The starting design is a 77-residue helical minibinder for which the prediction finds no reliable position on its target, a redoxin domain-containing protein from Leptospira.

Target sequence: MPKFSIEDQYGKTFTHQSQKGKPVLILGCELKDIELCRKLGRKIYWKMQNLLWKDSNKVSFLFYLNLKETNSLVEKYLEDAKSKEFESVLLDRKGELAEGLQREKAYLRIFDKKGKQIHREYLSEVDETKIKEIHSILKEEI

Starting design: QEREEFTEQEERQVRAAFYLLFEDDGEEDEERGVQIIRRYFRKNGGELREVFRDFFRQLGDDDEDAEERFEEILEEA

Structure prediction before any mutation:
Amino acid sequence: MPKFSIEDQYGKTFTHQSQKGKPVLILGCELKDIELCRKLGRKIYWKMQNLLWKDSNKVSFLFYLNLKETNSLVEKYLEDAKSKEFESVLLDRKGELAEGLQREKAYLRIFDKKGKQIHREYLSEVDETKIKEIHSILKEEI
Amino acid sequence: QEREEFTEQEERQVRAAFYLLFEDDGEEDEERGVQIIRRYFRKNGGELREVFRDFFRQLGDDDEDAEERFEEILEEA
Repeated sequence: MPKFSIEDQYGKTFTHQSQKGKPVLILGCELKDIELCRKLGRKIYWKMQNLLWKDSNKVSFLFYLNLKETNSLVEKYLEDAKSKEFESVLLDRKGELAEGLQREKAYLRIFDKKGKQIHREYLSEVDETKIKEIHSILKEEI
Repeated sequence: QEREEFTEQEERQVRAAFYLLFEDDGEEDEERGVQIIRRYFRKNGGELREVFRDFFRQLGDDDEDAEERFEEILEEA
């Protein structure tokens, strides 16, 4: 798992170390692709809450945006609180998770309880087949 | 008398069911969403209605059809 220490929009800090002990799903995008990540991240998150049911607390779901080259106008835009359905979005101002990001794609990574990467994929959409695949991977690692 | 509030996990289950019924385009999960909503209605209908009201407001949707559909789901609970 890459090293990171990133705050979400509520000021809570998430680190690579604080994720140990659970499988972790990380989905990230370039800032220009924020709507793609919001759409796919919400679908993955809520579908997994339904499919994992009582086990949903045993998985960490982290969503991030690369903000390395942003300015104060972008920051005011991001302070919009209308995305309450999405628990948190990591605001990666330093670009600690930027490596591997591609434009017009969401970058999905899954790590086991020990922080070992076990899945990596670029997504432009998530259908039911993909939801079932992600569920199977996460269920196996719980 | 005080009815038991939903735990955080139960509220997430309820919200996930609302996502299936009102945001998701997939029809194959609709029956599951209905069953979950009816189950939690029997457990604490007052709290279920509060969670629905908060969820519906967060959608930015004043669509009367969503409220009507929600009530239809509850009529068989």

All structures and outcomes here are computed, with each verdict resting on a predicted interface and none on an experiment. Each round edits the baseline, the best design up to that point. Residues belong to the binder unless marked as the target's.

## Round 1

A16S, E27P and Q58S together are expected to enhance affinity and form the new baseline. The binder now adopts a defined position, with S16 on helix 1 against target Q49 and N50. S58 on helix 3 only grazes target R38, K84 and F86, and P27 makes no lasting contact. S16 is the likeliest contributor, although it is not tested alone.

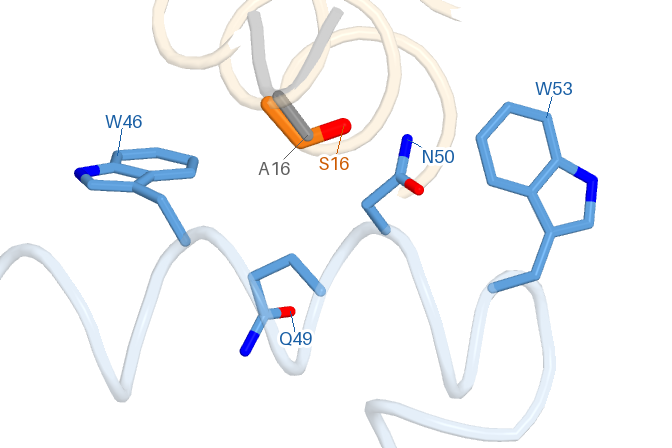
A16S near target W46, Q49, N50 and W53, with the old side chain gray, the new one orange and target residues blue. Dashes in these pictures mark polar contacts in a single prediction; the text counts only contacts that most of the models share.

## Round 2

With Q13Y and R15M, both on helix 1, predicted binding is stronger, and both edits are kept. Y13 reaches target N50 as well as the W53 that Q13 touched, plausibly because its ring offers a broader surface. M15 lies against target W46, as arginine did. Q9 gains a hydrogen bond to the target W53 backbone and S16 one to target N50, while R32 and I36 lose packing contacts.

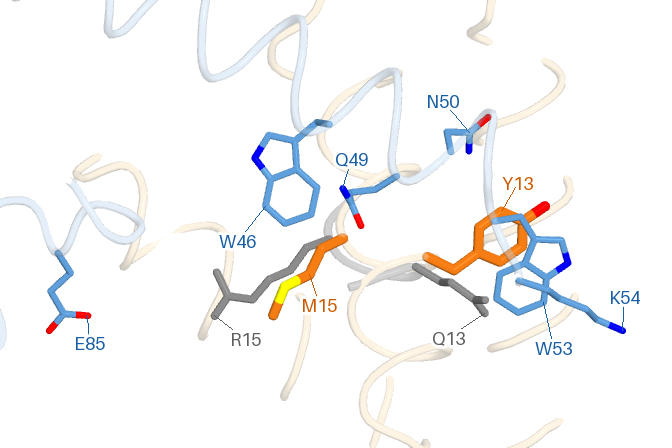
Q13Y and R15M near target W46, N50 and W53.

## Round 3

L20M with F55L is expected to reduce affinity sharply, so the baseline stands. L20 rested against target K47 and F55 against target W46, but the variant cannot be placed reliably. Losing an aromatic partner for the tryptophan is one possible cause.

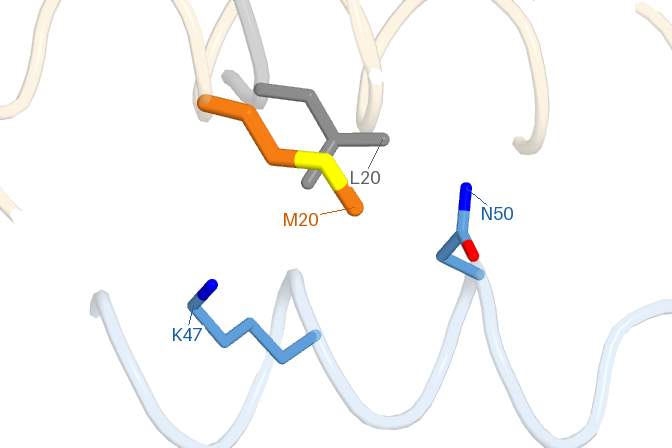
L20M beside target K47 and N50.

## Round 4

The variant carrying Q9N, M15Y, Y19W and S58Y is expected to be a weaker binder and is dropped. The shorter N9 trades hydrogen bonds with the backbone of target W53 and K54 for one with target N57. W19 keeps target K43 and W46 but loses target R42 and K47. Y15 stays on target W46, and Y58 hydrogen-bonds to that residue as F55 leaves it. The losses appear to outweigh the gains.

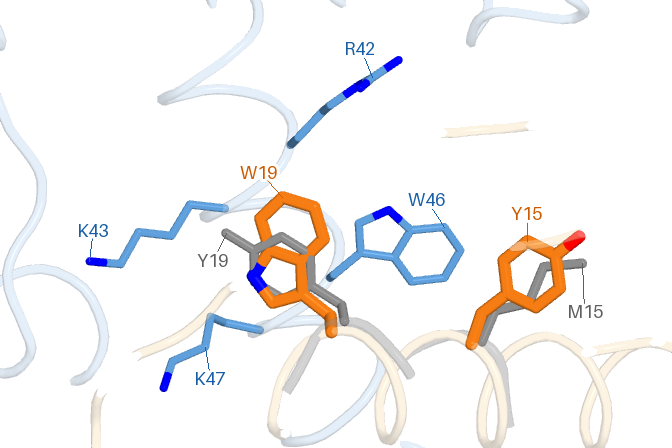
Y19W and M15Y with target R42, K43, W46 and K47.

## Round 5

M15Y and G26N are expected to enhance affinity greatly, and both enter the baseline. Y15 places a ring where methionine met target W46. In the loop, N26 hydrogen-bonds to target E128, which glycine did not engage. R12 gains hydrogen bonds to target Q49 and N57 and settles against target W46, although F55 loses that contact. The result suggests that M15Y was not the problem in round 4.

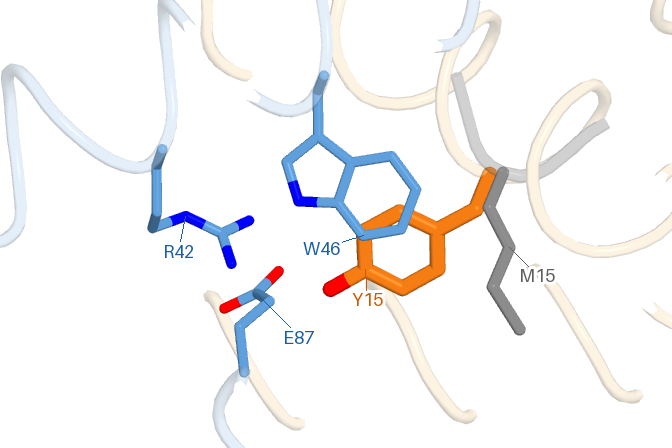
M15Y among target R42, W46 and E87.

## Round 6

After D54I and L59F, predicted binding is much weaker, and neither edit is kept. Neither helix 3 position touches the target steadily before or after, yet R12 loses its contacts with target W46 and Q49. The effect seems indirect, perhaps through altered packing within the binder.

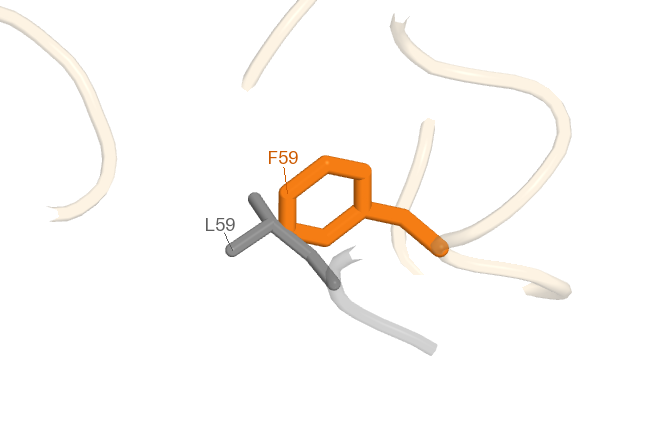
L59F, with no target residue close enough to be drawn.

## Round 7

Y13M, S16V, E23K and G60Q give what is expected to be a far weaker binder, leaving the baseline unchanged. No dependable complex emerges. Valine lacks the hydroxyl with which S16 bonded to target N50, and methionine removes the ring beside target W53. K23 puts a positive charge where E23 formed a salt bridge with target R42. Any of these could be responsible, while G60 had no stable contact to lose.

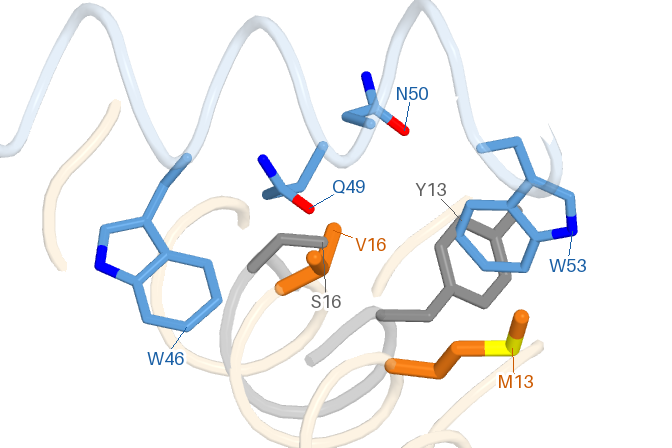
S16V and Y13M near target W46, Q49, N50 and W53.

## Round 8

Combining Y13Q, Y15F, Y19F and E23D is expected to reduce affinity greatly, and the set is discarded. The binder's position becomes uncertain. Y13Q reverses an edit from round 2, and Y15F removes a hydroxyl near target W46. F19 cannot make the tyrosine's hydrogen bond to the target K43 backbone, and the shorter D23 may fall short of target R42.

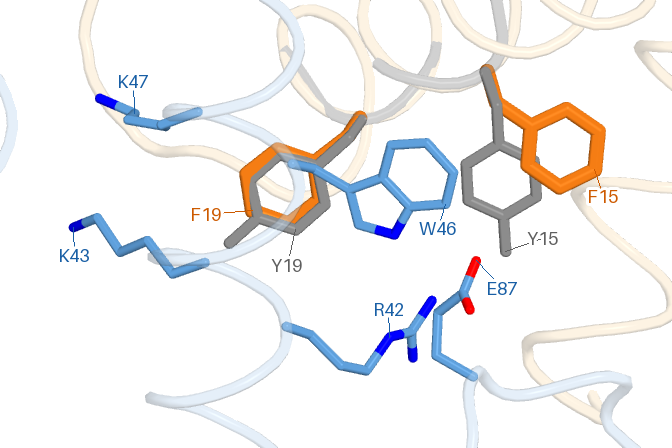
Y19F and Y15F with target R42, K43, W46 and K47.

## Round 9

Predicted binding with R12Q, Y19F, D24Y and Y40F is far weaker, so the baseline holds. The variant has no settled position. D24Y removes the charge that paired with target K43 and K47, and R12Q shortens the side chain that reached target Q49 and N57. The Y19 hydroxyl is again missing. Y40 only brushed target W53, making it a less obvious cause.

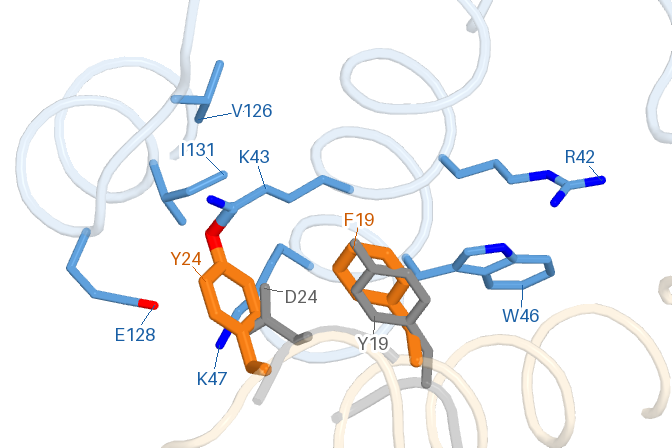
D24Y and Y19F near target K43, W46, K47 and E128.

## Round 10

Q9D, S16T, R32V and R57F are expected to reduce affinity substantially and are not retained. The variant cannot be located with confidence. V32 cannot reproduce the hydrogen bond to target N50, nor F57 the salt bridge with target E85. D9 adds a charge beside the backbone of target W53 and K54, and the extra methyl of T16 may crowd the serine's site.

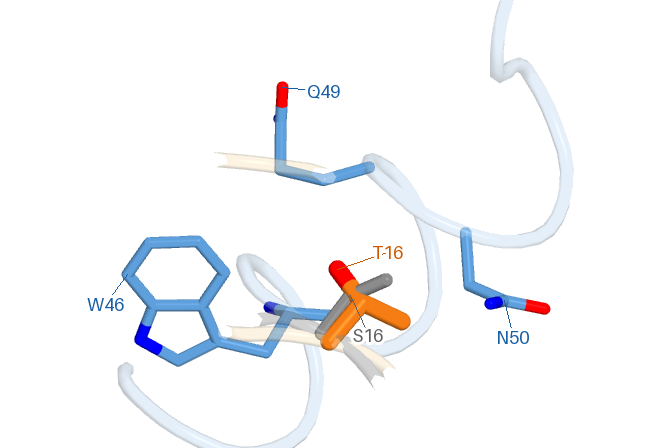
S16T laid onto the earlier design's pose, beside target W46, Q49 and N50.

## Round 11

A design with L20F, E23L and G60A is expected to be a much weaker binder and is set aside. It finds no reliable fit. Leucine cannot replace the salt bridge from E23 to target R42, and phenylalanine may be too bulky where L20 met target K47 and N50. G60A could also restrict its loop.

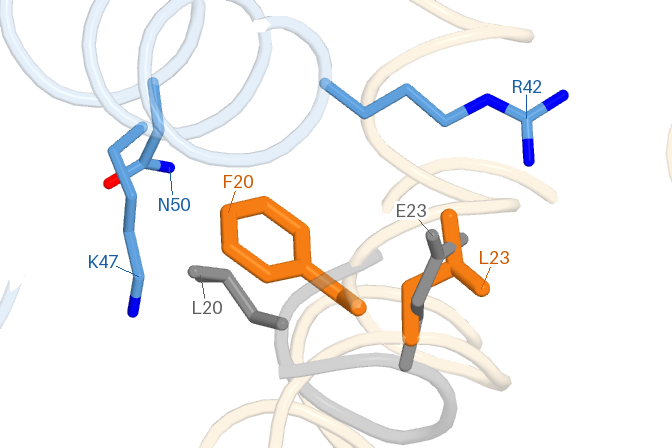
L20F and E23L with target R42, K47 and N50.

## Round 12

With E11A, D25E, D54I and E68R, predicted binding is stronger, and all four carry forward. Only I54 reaches the target, lightly touching its E85. Elsewhere, Y15 and S58 gain hydrogen bonds to target R42, which may account for the benefit, although the contacts do not show which edit brings this about. Because D54I is tolerated here, L59F becomes the likelier liability in round 6.

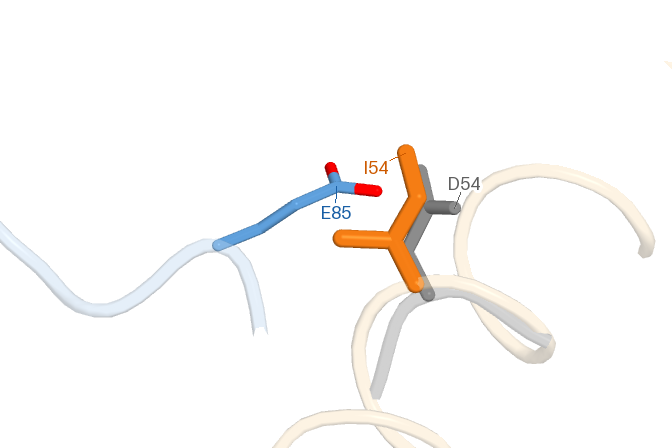
D54I beside target E85.

## Round 13

R32Q, L59F and L74V are expected to reduce affinity markedly, and the baseline is retained. Q32 preserves the hydrogen bond to target N50, and positions 59 and 74 stay off the interface. However, Q9 loses its packing against target W53, D24 its salt bridge with target K43, and S58 its bond to target R42. Such scattered losses suggest a shift in how the helices sit.

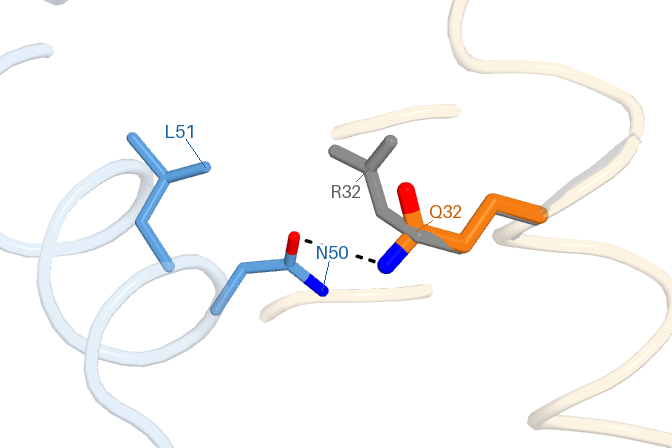
R32Q near target N50 and L51.

## Round 14

Y13T with R57Q makes predicted binding much weaker, and both are dropped. The small T13 still touches target W53 but no longer reaches target N50. Q57 exchanges the arginine's hydrogen bond to the target S83 backbone for glancing contacts nearby. Hydrogen bonds from Q9 to target K54 and from R12 to target Q49 also disappear, so both helices may be less well anchored.

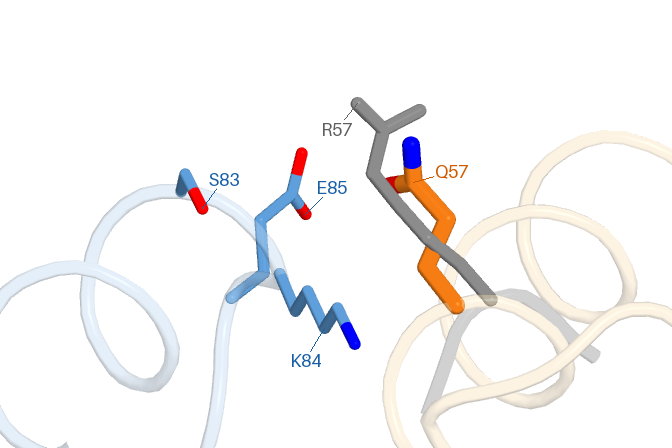
R57Q near target S83, K84 and E85.

## Round 15

The I36V and L59F variant is expected to be a far weaker binder and is not adopted. Position 36 skims target N50 as before, and F59 just reaches target R42. R12 loses target W46, Y15 its bond to target R42, and D24 its salt bridge with target K43. L59F has now accompanied a large loss with different partners each time, which implicates it without isolating it.

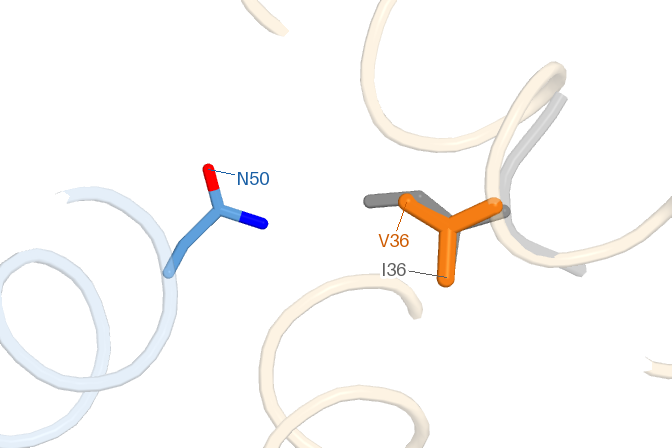
I36V beside target N50.

## Round 16

Y13Q and S16A, which restore the starting residues, are expected to reduce affinity, so Y13 and S16 stay. Q13 retains only target W53 and A16 only target W46. Both lose target N50, and with it goes the serine's hydrogen bond. New packing by R32 and I36 apparently does not compensate.

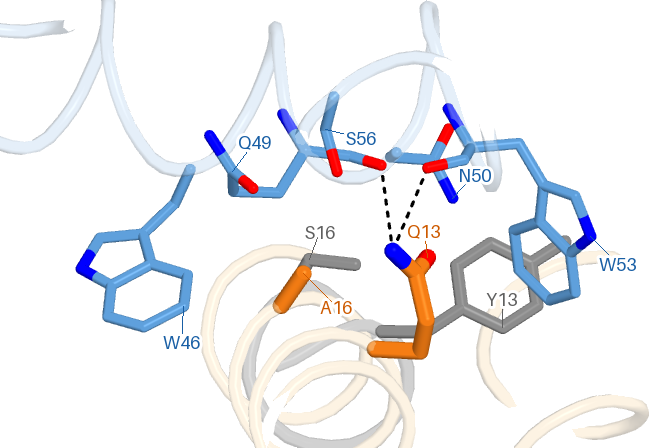
S16A and Y13Q with target W46, Q49, N50 and W53.

## Round 17

Y13F and L20M leave predicted binding essentially unchanged, and the baseline remains. F13 covers target N50 and W53 as tyrosine did, suggesting that the ring matters more than the hydroxyl. Position 20 moves its contact from target K47 to target N50, and D24 loses its salt bridge with target K47. Tolerance of L20M here points toward F55L in round 3, although that baseline differed.

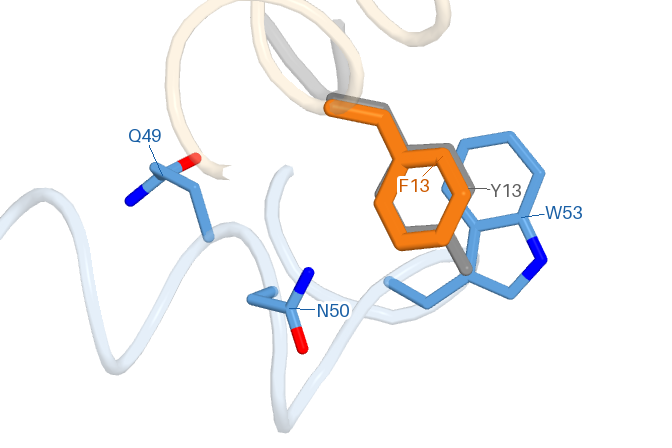
Y13F near target Q49, N50 and W53.

## Round 18

With Q9N, E10K, Y15N and D29A, predicted binding is far weaker, and the edits are rejected. The complex is no longer well defined. N15 removes the ring against target W46 and the hydroxyl bonded to target R42, while A29 gives up a salt bridge with target K47. N9 may be too short, as in round 4. E10 had only marginal contact with target W53.

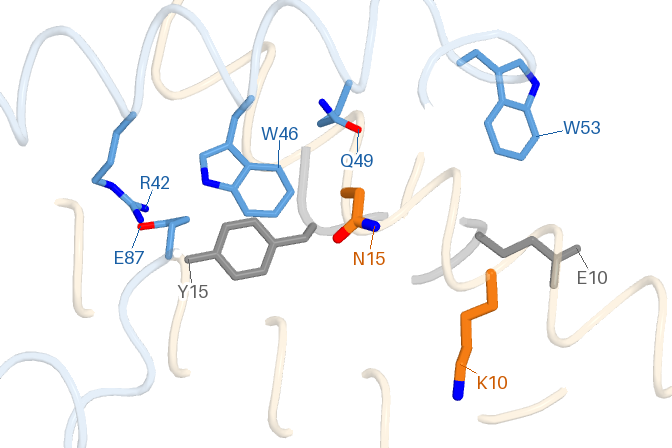
Y15N and E10K laid onto the earlier design's pose, near target R42, W46 and W53.

## The final design and what the target favors

The best design is the baseline from round 12, which is expected to be a much stronger binder than the start. It differs from the start by E11A, Q13Y, R15Y, A16S, D25E, G26N, E27P, D54I, Q58S and E68R.

Final design: QEREEFTEQEARYVYSAFYLLFEDENPEDEERGVQIIRRYFRKNGGELREVFRIFFRSLGDDDEDAERRFEEILEEA

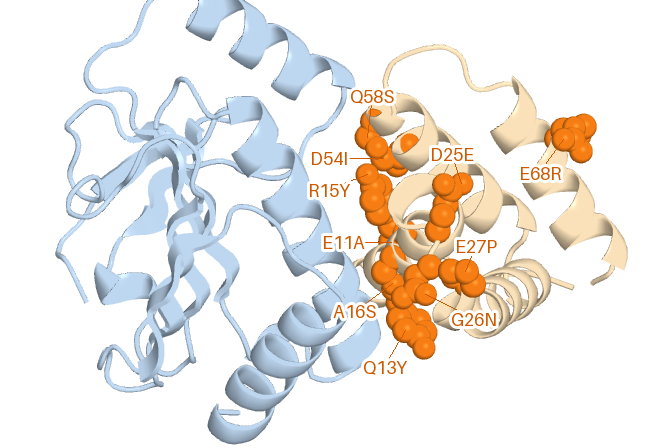
The whole final complex, with the target pale blue, the binder pale orange and side chains that differ from the start as orange spheres.

The predictions favor an interface carried by binder helix 1, laid along the target surface from R42 to W53. Because every round combines edits, the preferences at single positions are inferences. Aromatic rings suit position 13, against target N50 and W53, and positions 15 and 19, around target W46. Phenylalanine appears sufficient at 13, whereas tyrosines at 15 and 19 also hydrogen-bond to target R42 and the target K43 backbone. Among them, position 16 favors a small serine bonded to target N50, and position 20 accepts leucine or methionine.

Polar side chains surround this center. The long Q9 and R12 reach the backbone of target W53 and K54 and target Q49 and N57, respectively. Acidic E23, D24 and D29 complement the basic patch of target R42, K43 and K47. Further hydrogen bonds join N26 to target E128, R32 to target N50, R57 to target S83, and S58 to target R38 and R42.

The predictions disfavor edit sets that remove the central rings, neutralize or reverse those acids, replace S16, or shorten the long polar side chains at 9, 12 and 57. They also argue for caution with F55L and especially L59F, since a hydrophobic residue with little direct contact may still help hold the interface in place.